Fitting a minibinder to a RimJ/RimL family acetyltransferase

A phenylalanine on a beta strand is the lone aromatic residue in a site otherwise rich in arginines and acidic side chains. The site belongs to the target, a protein N-acetyltransferase of the RimJ/RimL family from Eubacteriales, and its partner here is a minibinder of 67 residues. All structures and binding effects are computed rather than measured, and could be mistaken.

Target sequence: MGKIDLIPVKENELELLHKMQVESFMPLYEKYHDDCSPAIETLERIKKRAAIPNRQYYFIMQDVDRVGAINLGHNDPEEKHISFISPLFILPQYQDQGMGYKAIQAAFELYQEVKEWILETILQEPRNCHLYEKCGFVRFGREVVVNDKMTLITYRLERNAPSKEG

Starting binder sequence: MSDKVIRFPPLEIGDEAVEIVLWEYNGKKYVFIRIKGVYPSDPYEVDDEEFEKILKLAKEAEEKQKQ

Computed backbone of the complex, before any changes:
Amino acid sequence: MGKIDLIPVKENELELLHKMQVESFMPLYEKYHDDCSPAIETLERIKKRAAIPNRQYYFIMQDVDRVGAINLGHNDPEEKHISFISPLFILPQYQDQGMGYKAIQAAFELYQEVKEWILETILQEPRNCHLYEKCGFVRFGREVVVNDKMTLITYRLERNAPSKEG
Amino acid sequence: MSDKVIRFPPLEIGDEAVEIVLWEYNGKKYVFIRIKGVYPSDPYEVDDEEFEKILKLAKEAEEKQKQ
Repeated sequence: MGKIDLIPVKENELELLHKMQVESFMPLYEKYHDDCSPAIETLERIKKRAAIPNRQYYFIMQDVDRVGAINLGHNDPEEKHISFISPLFILPQYQDQGMGYKAIQAAFELYQEVKEWILETILQEPRNCHLYEKCGFVRFGREVVVNDKMTLITYRLERNAPSKEG
Repeated sequence: MSDKVIRFPPLEIGDEAVEIVLWEYNGKKYVFIRIKGVYPSDPYEVDDEEFEKILKLAKEAEEKQKQ
């Protein structure tokens, strides 16, 4: 399995990012019909998220292939030690190959100053929940019922800063 | 780098603890609203009218809970 790298998405690549996001989330949208699904998010909304100064989109790269994307960073300009993961997706043809786990590990390496990681996922999707628990995330806060098929849950991971040598 | 950040302590609005942060960056105004225990949301850009409305509501909520 090739090395996973996170490479910043350029402004002229946001249309490609949007196409990948729609492709990756359409199966979930067809299952749940969530009005806030990433599958029906507009390119204009993605451009606005990309312009947020404290957030950054990355392509998830396996060697030279763009296999997915992840958005990282803080929402509060003074809470740089807290990072959100939103979204994280792997293209359907690359799923179930451990790439989500490796992408999250790469995010931890890139953002070593971050002490707290937060993400949201669908309760009824056990593979994603298992992925985050394998990474060390634990359930956090309350469930949010979206409709009769779908409940959103939050996962949180606390990480310590690297120790000083000696 | 944000130019100016306006922060409130957690505000009790109904049954929720709500955190509101407002700031400016490069001439644009942003708001971040966080409900404790609910999924994360993005900060969003607002115009001057919405910014002032949110600021006013947050100040009123803060004043009420100091009683």

In the starting model, the binder's strands lie against target loops around Pro53 and from Asn75 to Glu79, while a binder loop reaches toward the target's Phe84 and several arginines. Each candidate is made from the parent, the best design so far, and replaces it only if predicted to bind better.

The first candidate changes binder Asp42 to Ser. This loop aspartate forms salt bridges with target Arg45, Arg49 and Arg55. The serine variant is predicted to lose affinity. It cannot be placed reliably on the target, so its contacts are unknown, but a neutral hydroxyl is probably a poor substitute for a carboxylate among arginines.

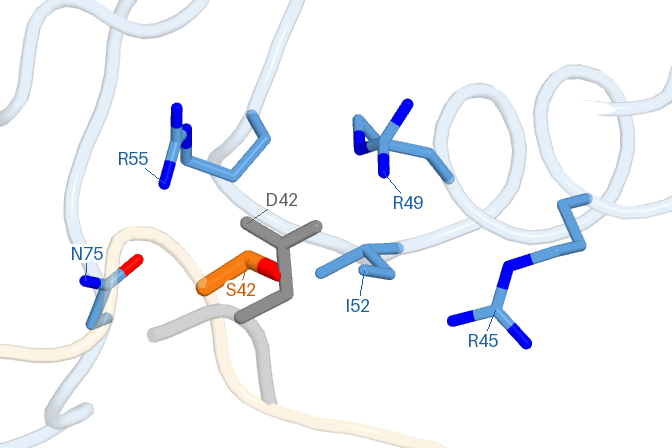
Binder Asp42 to Ser, with the old side chain gray, the new one orange, and target residues including Arg45, Arg49 and Arg55 blue. Dashes in these pictures mark polar contacts in a single prediction; the text counts only contacts that most of the models share.

Binder Ser2 to Ala alters a loop residue with no lasting hold on the target. After this mutation, the binder is expected to match the parent in affinity. The alanine rests against target Pro77, a contact that seems to add little, and serine stays.

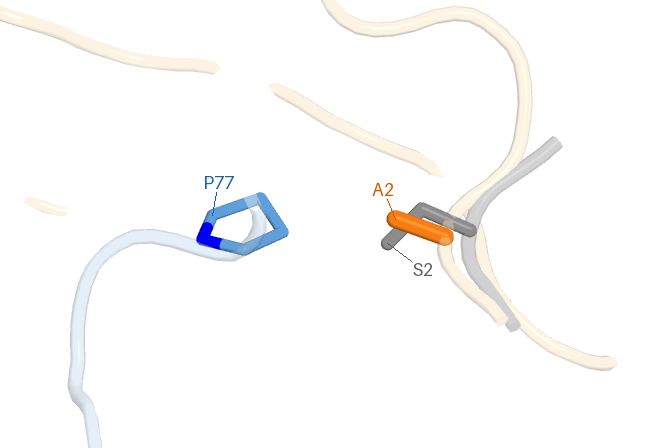
Binder Ser2 to Ala beside target Pro77.

The next candidate combines binder Tyr25 to Ile, Lys36 to Arg and Gly37 to Arg. The strand tyrosine lies against target Pro53; in the loop, the lysine grazes target Arg142 and the glycine hydrogen bonds to it, backbone to backbone. Of the two designs, the parent is predicted to be the far better binder. No dependable arrangement emerges for the variant. Added positive charge near the target arginine may hurt, but the mutations cannot be judged separately.

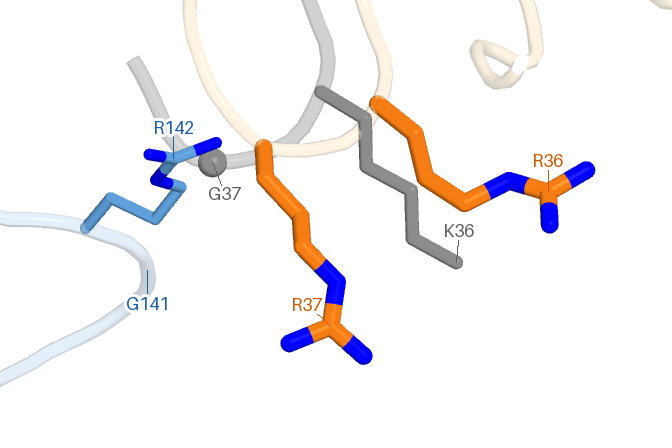
Binder Gly37 to Arg and Lys36 to Arg near target Gly141 and Arg142.

Binder Glu19 to Lys, Ser41 to Gly and Tyr44 to Glu also come together. The strand glutamate sits near the like charge of target Glu79, the loop serine has a backbone hydrogen bond with target Asn75, and the loop tyrosine has no consistent partner. When these mutations enter the parent, predicted binding improves. Binder Lys19 forms salt bridges with target Asp76 and Glu79, while binder Arg34 loses its bridge to the latter. The new glutamate pairs with target Arg45, and the glycine keeps the backbone bond. Better charge matching is the likely reason, though no single mutation can take the credit. All three are carried forward.

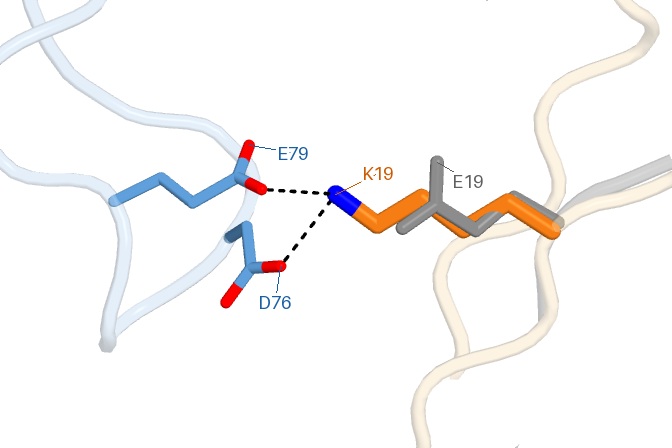
Binder Glu19 to Lys beside target Asp76 and Glu79.

Binder Tyr25 to Gln replaces the ring lying against target Pro53. The glutamine variant gains affinity in the prediction and becomes the parent. It preserves the proline contact and adds a hydrogen bond to target Asn54, although binder Gly41 loses its bond to target Asn75. A slender polar side chain may suit this loop better than a bulky ring.

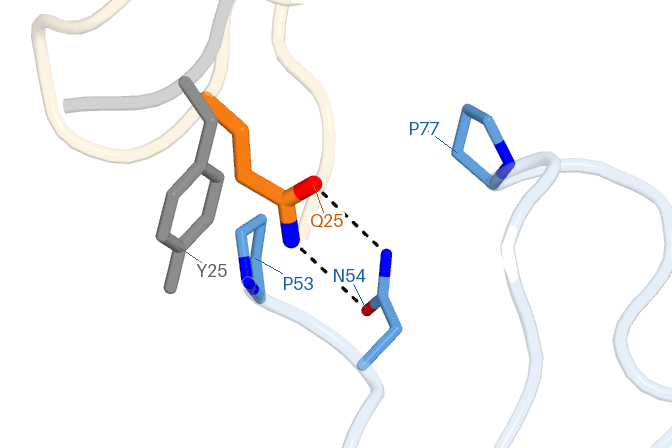
Binder Tyr25 to Gln with target Pro53, Asn54 and Pro77.

Another candidate joins binder Lys36 to Asp, Tyr39 to Asn and Asp42 to Glu, all in the loop. The lysine only brushes target Arg142, the tyrosine covers target Phe84, Ile118, Leu119 and Glu120, and the aspartate engages the target's arginine cluster. After these mutations, the binder is expected to show a loss in affinity. The asparagine contacts only target Glu120, and the glutamate bridges target Arg45 and Arg49 but misses Arg55. Either loss could matter, while the new binder Asp36 remains marginal to the interface.

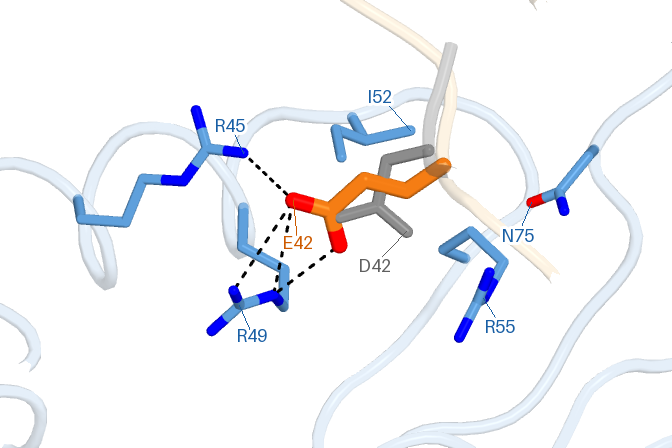
Binder Asp42 to Glu among target Arg45, Arg49, Ile52 and Arg55.

Binder Pro43 to Val changes a loop residue nestled against target Ile52 and Asn75. Between parent and variant, the prediction strongly favors the parent. Valine keeps the local contacts, but binder Tyr39 parts from target Phe84, Ile118 and Leu119. The proline's constrained backbone probably helps hold the loop in a shape that seats the tyrosine.

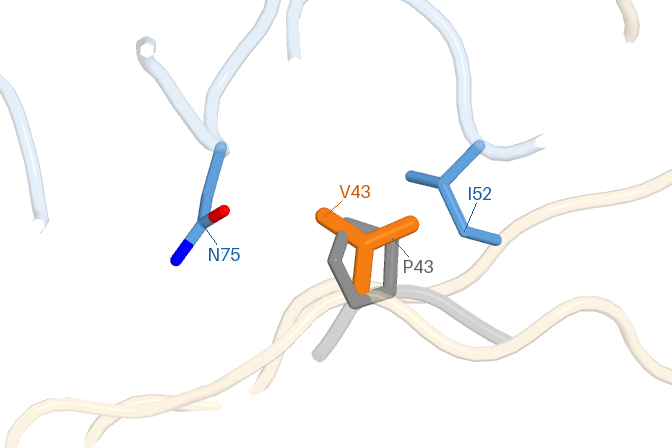
Binder Pro43 to Val next to target Ile52 and Asn75.

Binder Val21 to Lys concerns a strand residue that leans on target Asp76. When lysine is introduced, modelled binding weakens. It makes salt bridges with target Asp76 and Glu79, yet among other shifts binder Phe32 loses contact with target Asn75 and Asp76. The new ion pairs apparently do not repay the disturbed packing.

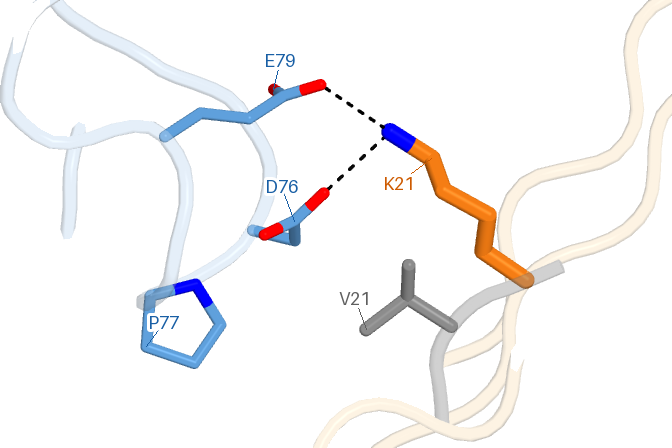
Binder Val21 to Lys with target Asp76, Pro77 and Glu79.

Binder Val21 to Met puts a longer nonpolar side chain at the same spot beside target Asp76. This variant is predicted to lose much affinity. Methionine still touches the aspartate, so the contacts do not explain the drop. Valine's compact, branched shape, which generally favors strands, may be what matters.

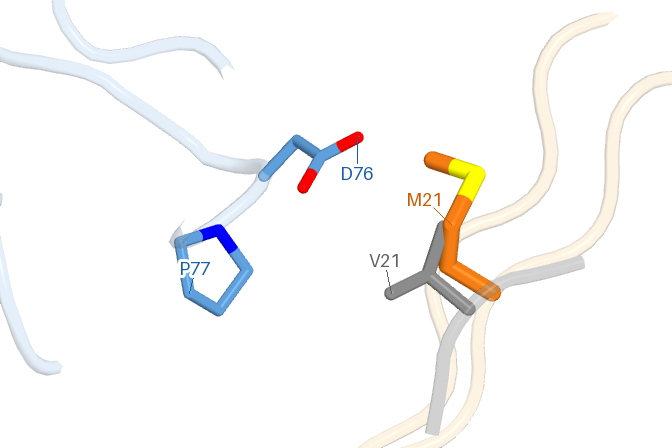
Binder Val21 to Met beside target Asp76 and Pro77.

Binder Tyr30 to Leu, Val38 to Asp and Asp42 to Tyr form the next candidate. The strand tyrosine meets target Pro53, the loop valine skims target Arg142, and the aspartate pairs with the target's clustered arginines. After these mutations, the binder is expected to fall far below the parent in affinity. Leucine keeps the proline contact, and the new aspartate finds no steady partner. Binder Tyr42 lies against target Arg49 and Arg55 and hydrogen bonds to target Ser86, but the salt bridges are gone. Their loss is a plausible cause, though not an isolated one.

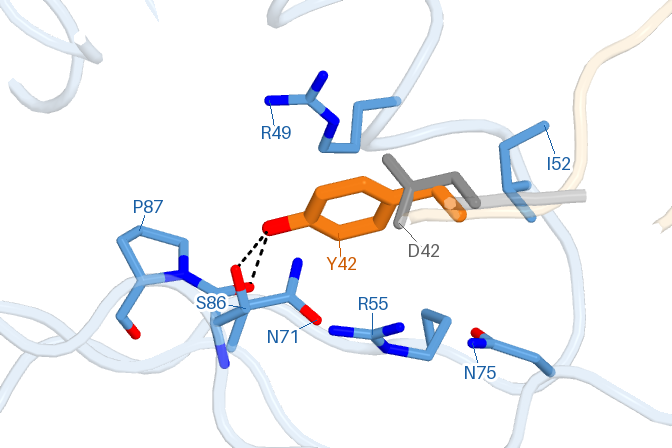
Binder Asp42 to Tyr with target Arg49, Arg55 and Ser86.

Binder Val21 to Asn offers a small polar group where valine meets target Asp76. Of the two, the parent is the better predicted binder by a wide margin. Asparagine hardly reaches the aspartate, and binder Phe32 loses touch with it. As with lysine and methionine, the cost may lie in giving up valine's support of the strand.

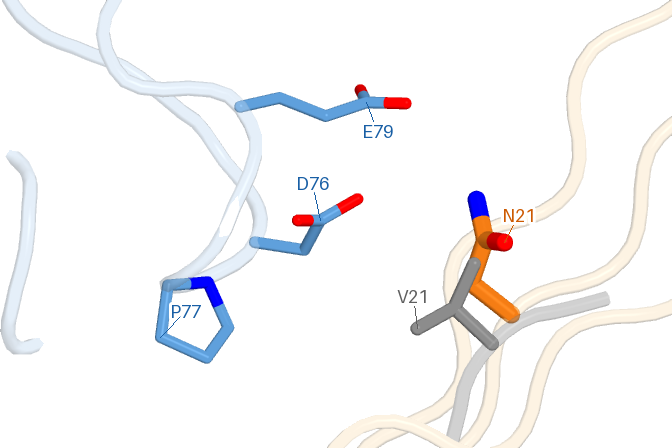
Binder Val21 to Asn near target Asp76, Pro77 and Glu79.

Binder Tyr39 to Glu exchanges the ring that spans target Phe84, Ile118, Leu119 and Glu120. With this mutation in the parent, computed binding is greatly weakened. Of these partners, only Ile118 remains. Glutamate lacks the ring's broad surface and may also be repelled by target Glu120.

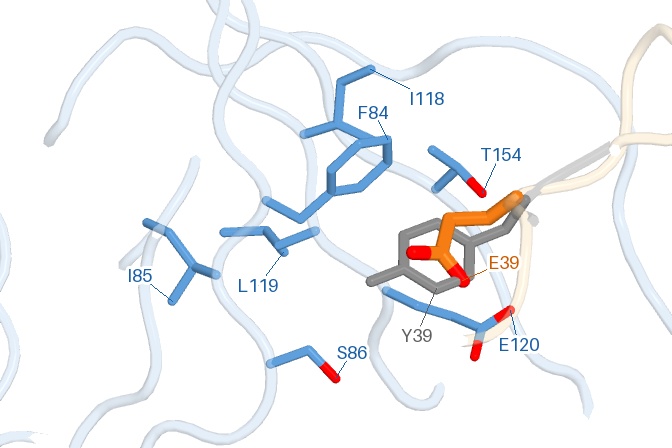
Binder Tyr39 to Glu with target Phe84, Ile118, Leu119 and Glu120.

Binder Tyr30 to Pro changes a strand residue in contact with target Pro53. The proline variant suffers a large predicted loss of affinity. Its position on the target is uncertain. Proline lacks the backbone NH used in strand pairing, so damage to the binder's sheet is a reasonable inference.

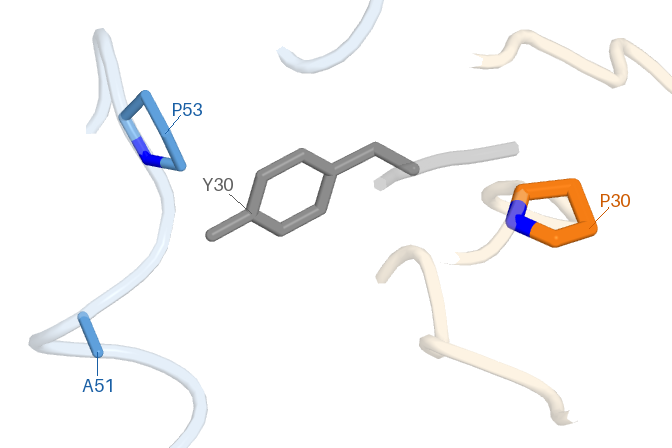
Binder Tyr30 to Pro near target Ala51 and Pro53.

Binder Val5 to Tyr enlarges a residue on the first strand that touches target Pro77 and Glu78. After the mutation, the binder is predicted to have less affinity than the parent. Tyrosine retains only the proline contact, suggesting that the smaller valine fits this loop more closely.

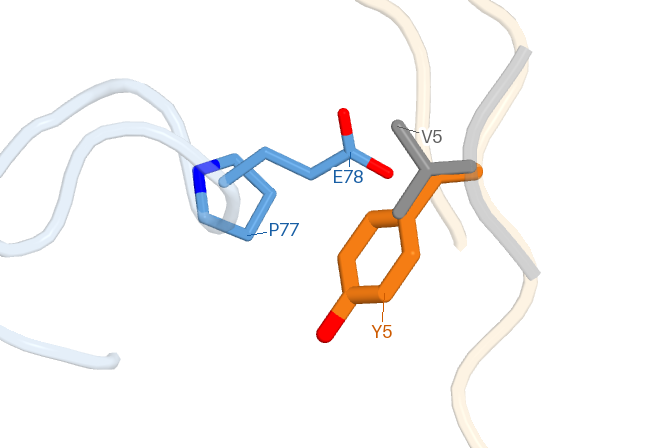
Binder Val5 to Tyr beside target Pro77 and Glu78.

Binder Gly37 to Glu adds an acidic side chain where the loop backbone bonds to that of target Arg142. The parent is by far the better binder in the prediction. Glutamate makes no stable target contact, the backbone bond disappears, and binder Tyr39 leaves target Phe84 and Leu119. The loop probably needs a conformation, or a closeness of approach, that glycine allows.

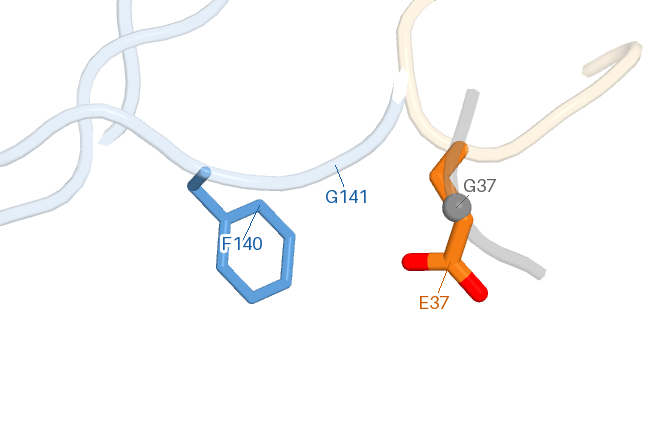
Binder Gly37 to Glu near target Phe140 and Gly141.

Binder Glu16 to Ala shortens a strand residue that forms a salt bridge with target Arg142. When alanine is introduced, predicted binding weakens sharply. It has no persistent contact with the target, which suggests that the ion pair is an important anchor.

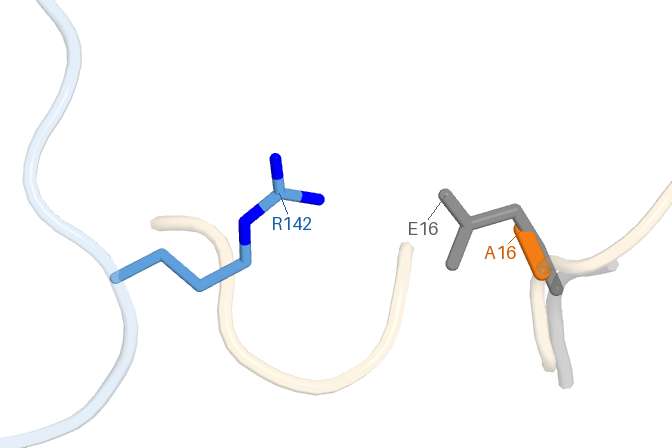
Binder Glu16 to Ala with target Arg142.

Binder Gln25 to Lys, Phe32 to Asn and Gly37 to Tyr are tried together. The glutamine contacts target Pro53 and Asn54, the strand phenylalanine rests on target Asn75 and Asp76, and the glycine bonds to target Arg142. The variant is computed to lose a great deal of affinity. No trustworthy complex is available to apportion the loss, although every candidate so far that replaces this glycine has fared badly.

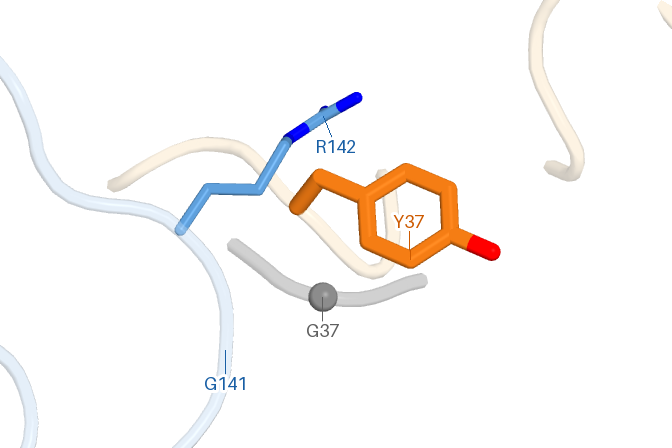
Binder Gly37 to Tyr, laid onto the parent's pose, near target Gly141 and Arg142.

Binder Phe32 to Tyr adds a hydroxyl to the ring resting on target Asn75 and Asp76. After this mutation, the binder is expected to gain affinity over the parent, and the tyrosine is kept. Its contacts are unchanged and do not explain the gain, although a more polar ring may be more comfortable against this polar loop.

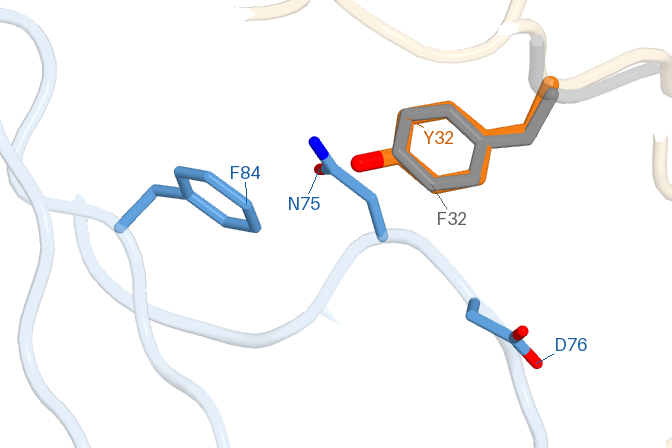
Binder Phe32 to Tyr with target Asn75, Asp76 and Phe84.

Binder Tyr39 to Pro replaces the side chain lying across target Phe84, Ile118, Leu119 and Glu120. Of the two designs, the better predicted binder is the parent. Proline touches only target Glu120, again pointing to the value of broad aromatic packing.

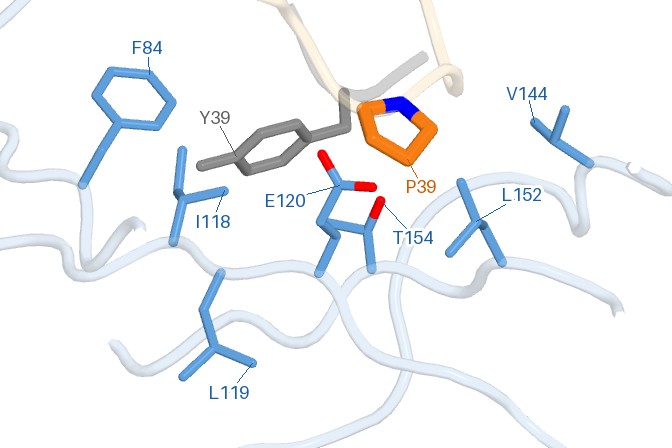
Binder Tyr39 to Pro among target Phe84, Ile118, Leu119 and Glu120.

The best design overall carries Glu19 to Lys, Tyr25 to Gln, Phe32 to Tyr, Ser41 to Gly and Tyr44 to Glu. It is predicted to bind far better than the start, and its interface is modelled with confidence.

Final binder sequence: MSDKVIRFPPLEIGDEAVKIVLWEQNGKKYVYIRIKGVYPGDPEEVDDEEFEKILKLAKEAEEKQKQ

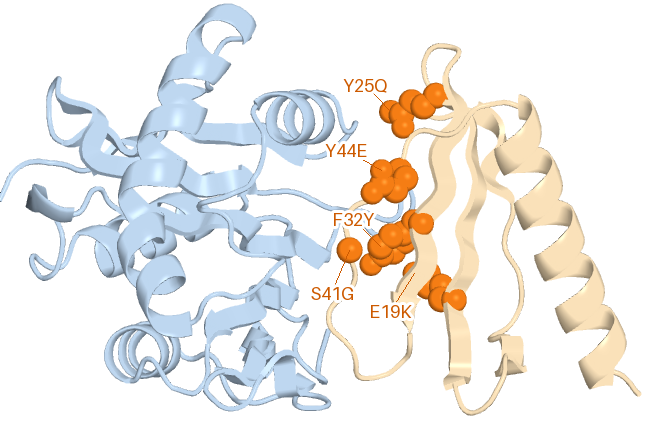
The final complex, with the target pale blue, the binder pale orange and side chains that differ from the start as orange spheres.

The predictions favor a binder that answers the target's charges patch by patch. Binder Asp42 faces target Arg45, Arg49 and Arg55, and binder Glu16 pairs with target Arg142. Binder Lys19, against target Asp76 and Glu79, and binder Glu44, against target Arg45, follow the same logic, though they are tested only as a group with binder Gly41.

They also favor an aromatic ring at binder position 39 over the target's Phe84 patch, with binder Gly37 and Pro43 apparently shaping the loop. On the binder's strands, the preferences are valine at 5 and 21, tyrosine at 30 and 32, and glutamine at 25, whose hydrogen bond to target Asn54 is absent from the final model. The changes to avoid are removing the anchoring acids, replacing the loop's Gly37, Tyr39 or Pro43, putting proline in the strand at 30, and trading a well-fitted valine for a longer or more polar residue, even one that gains salt bridges.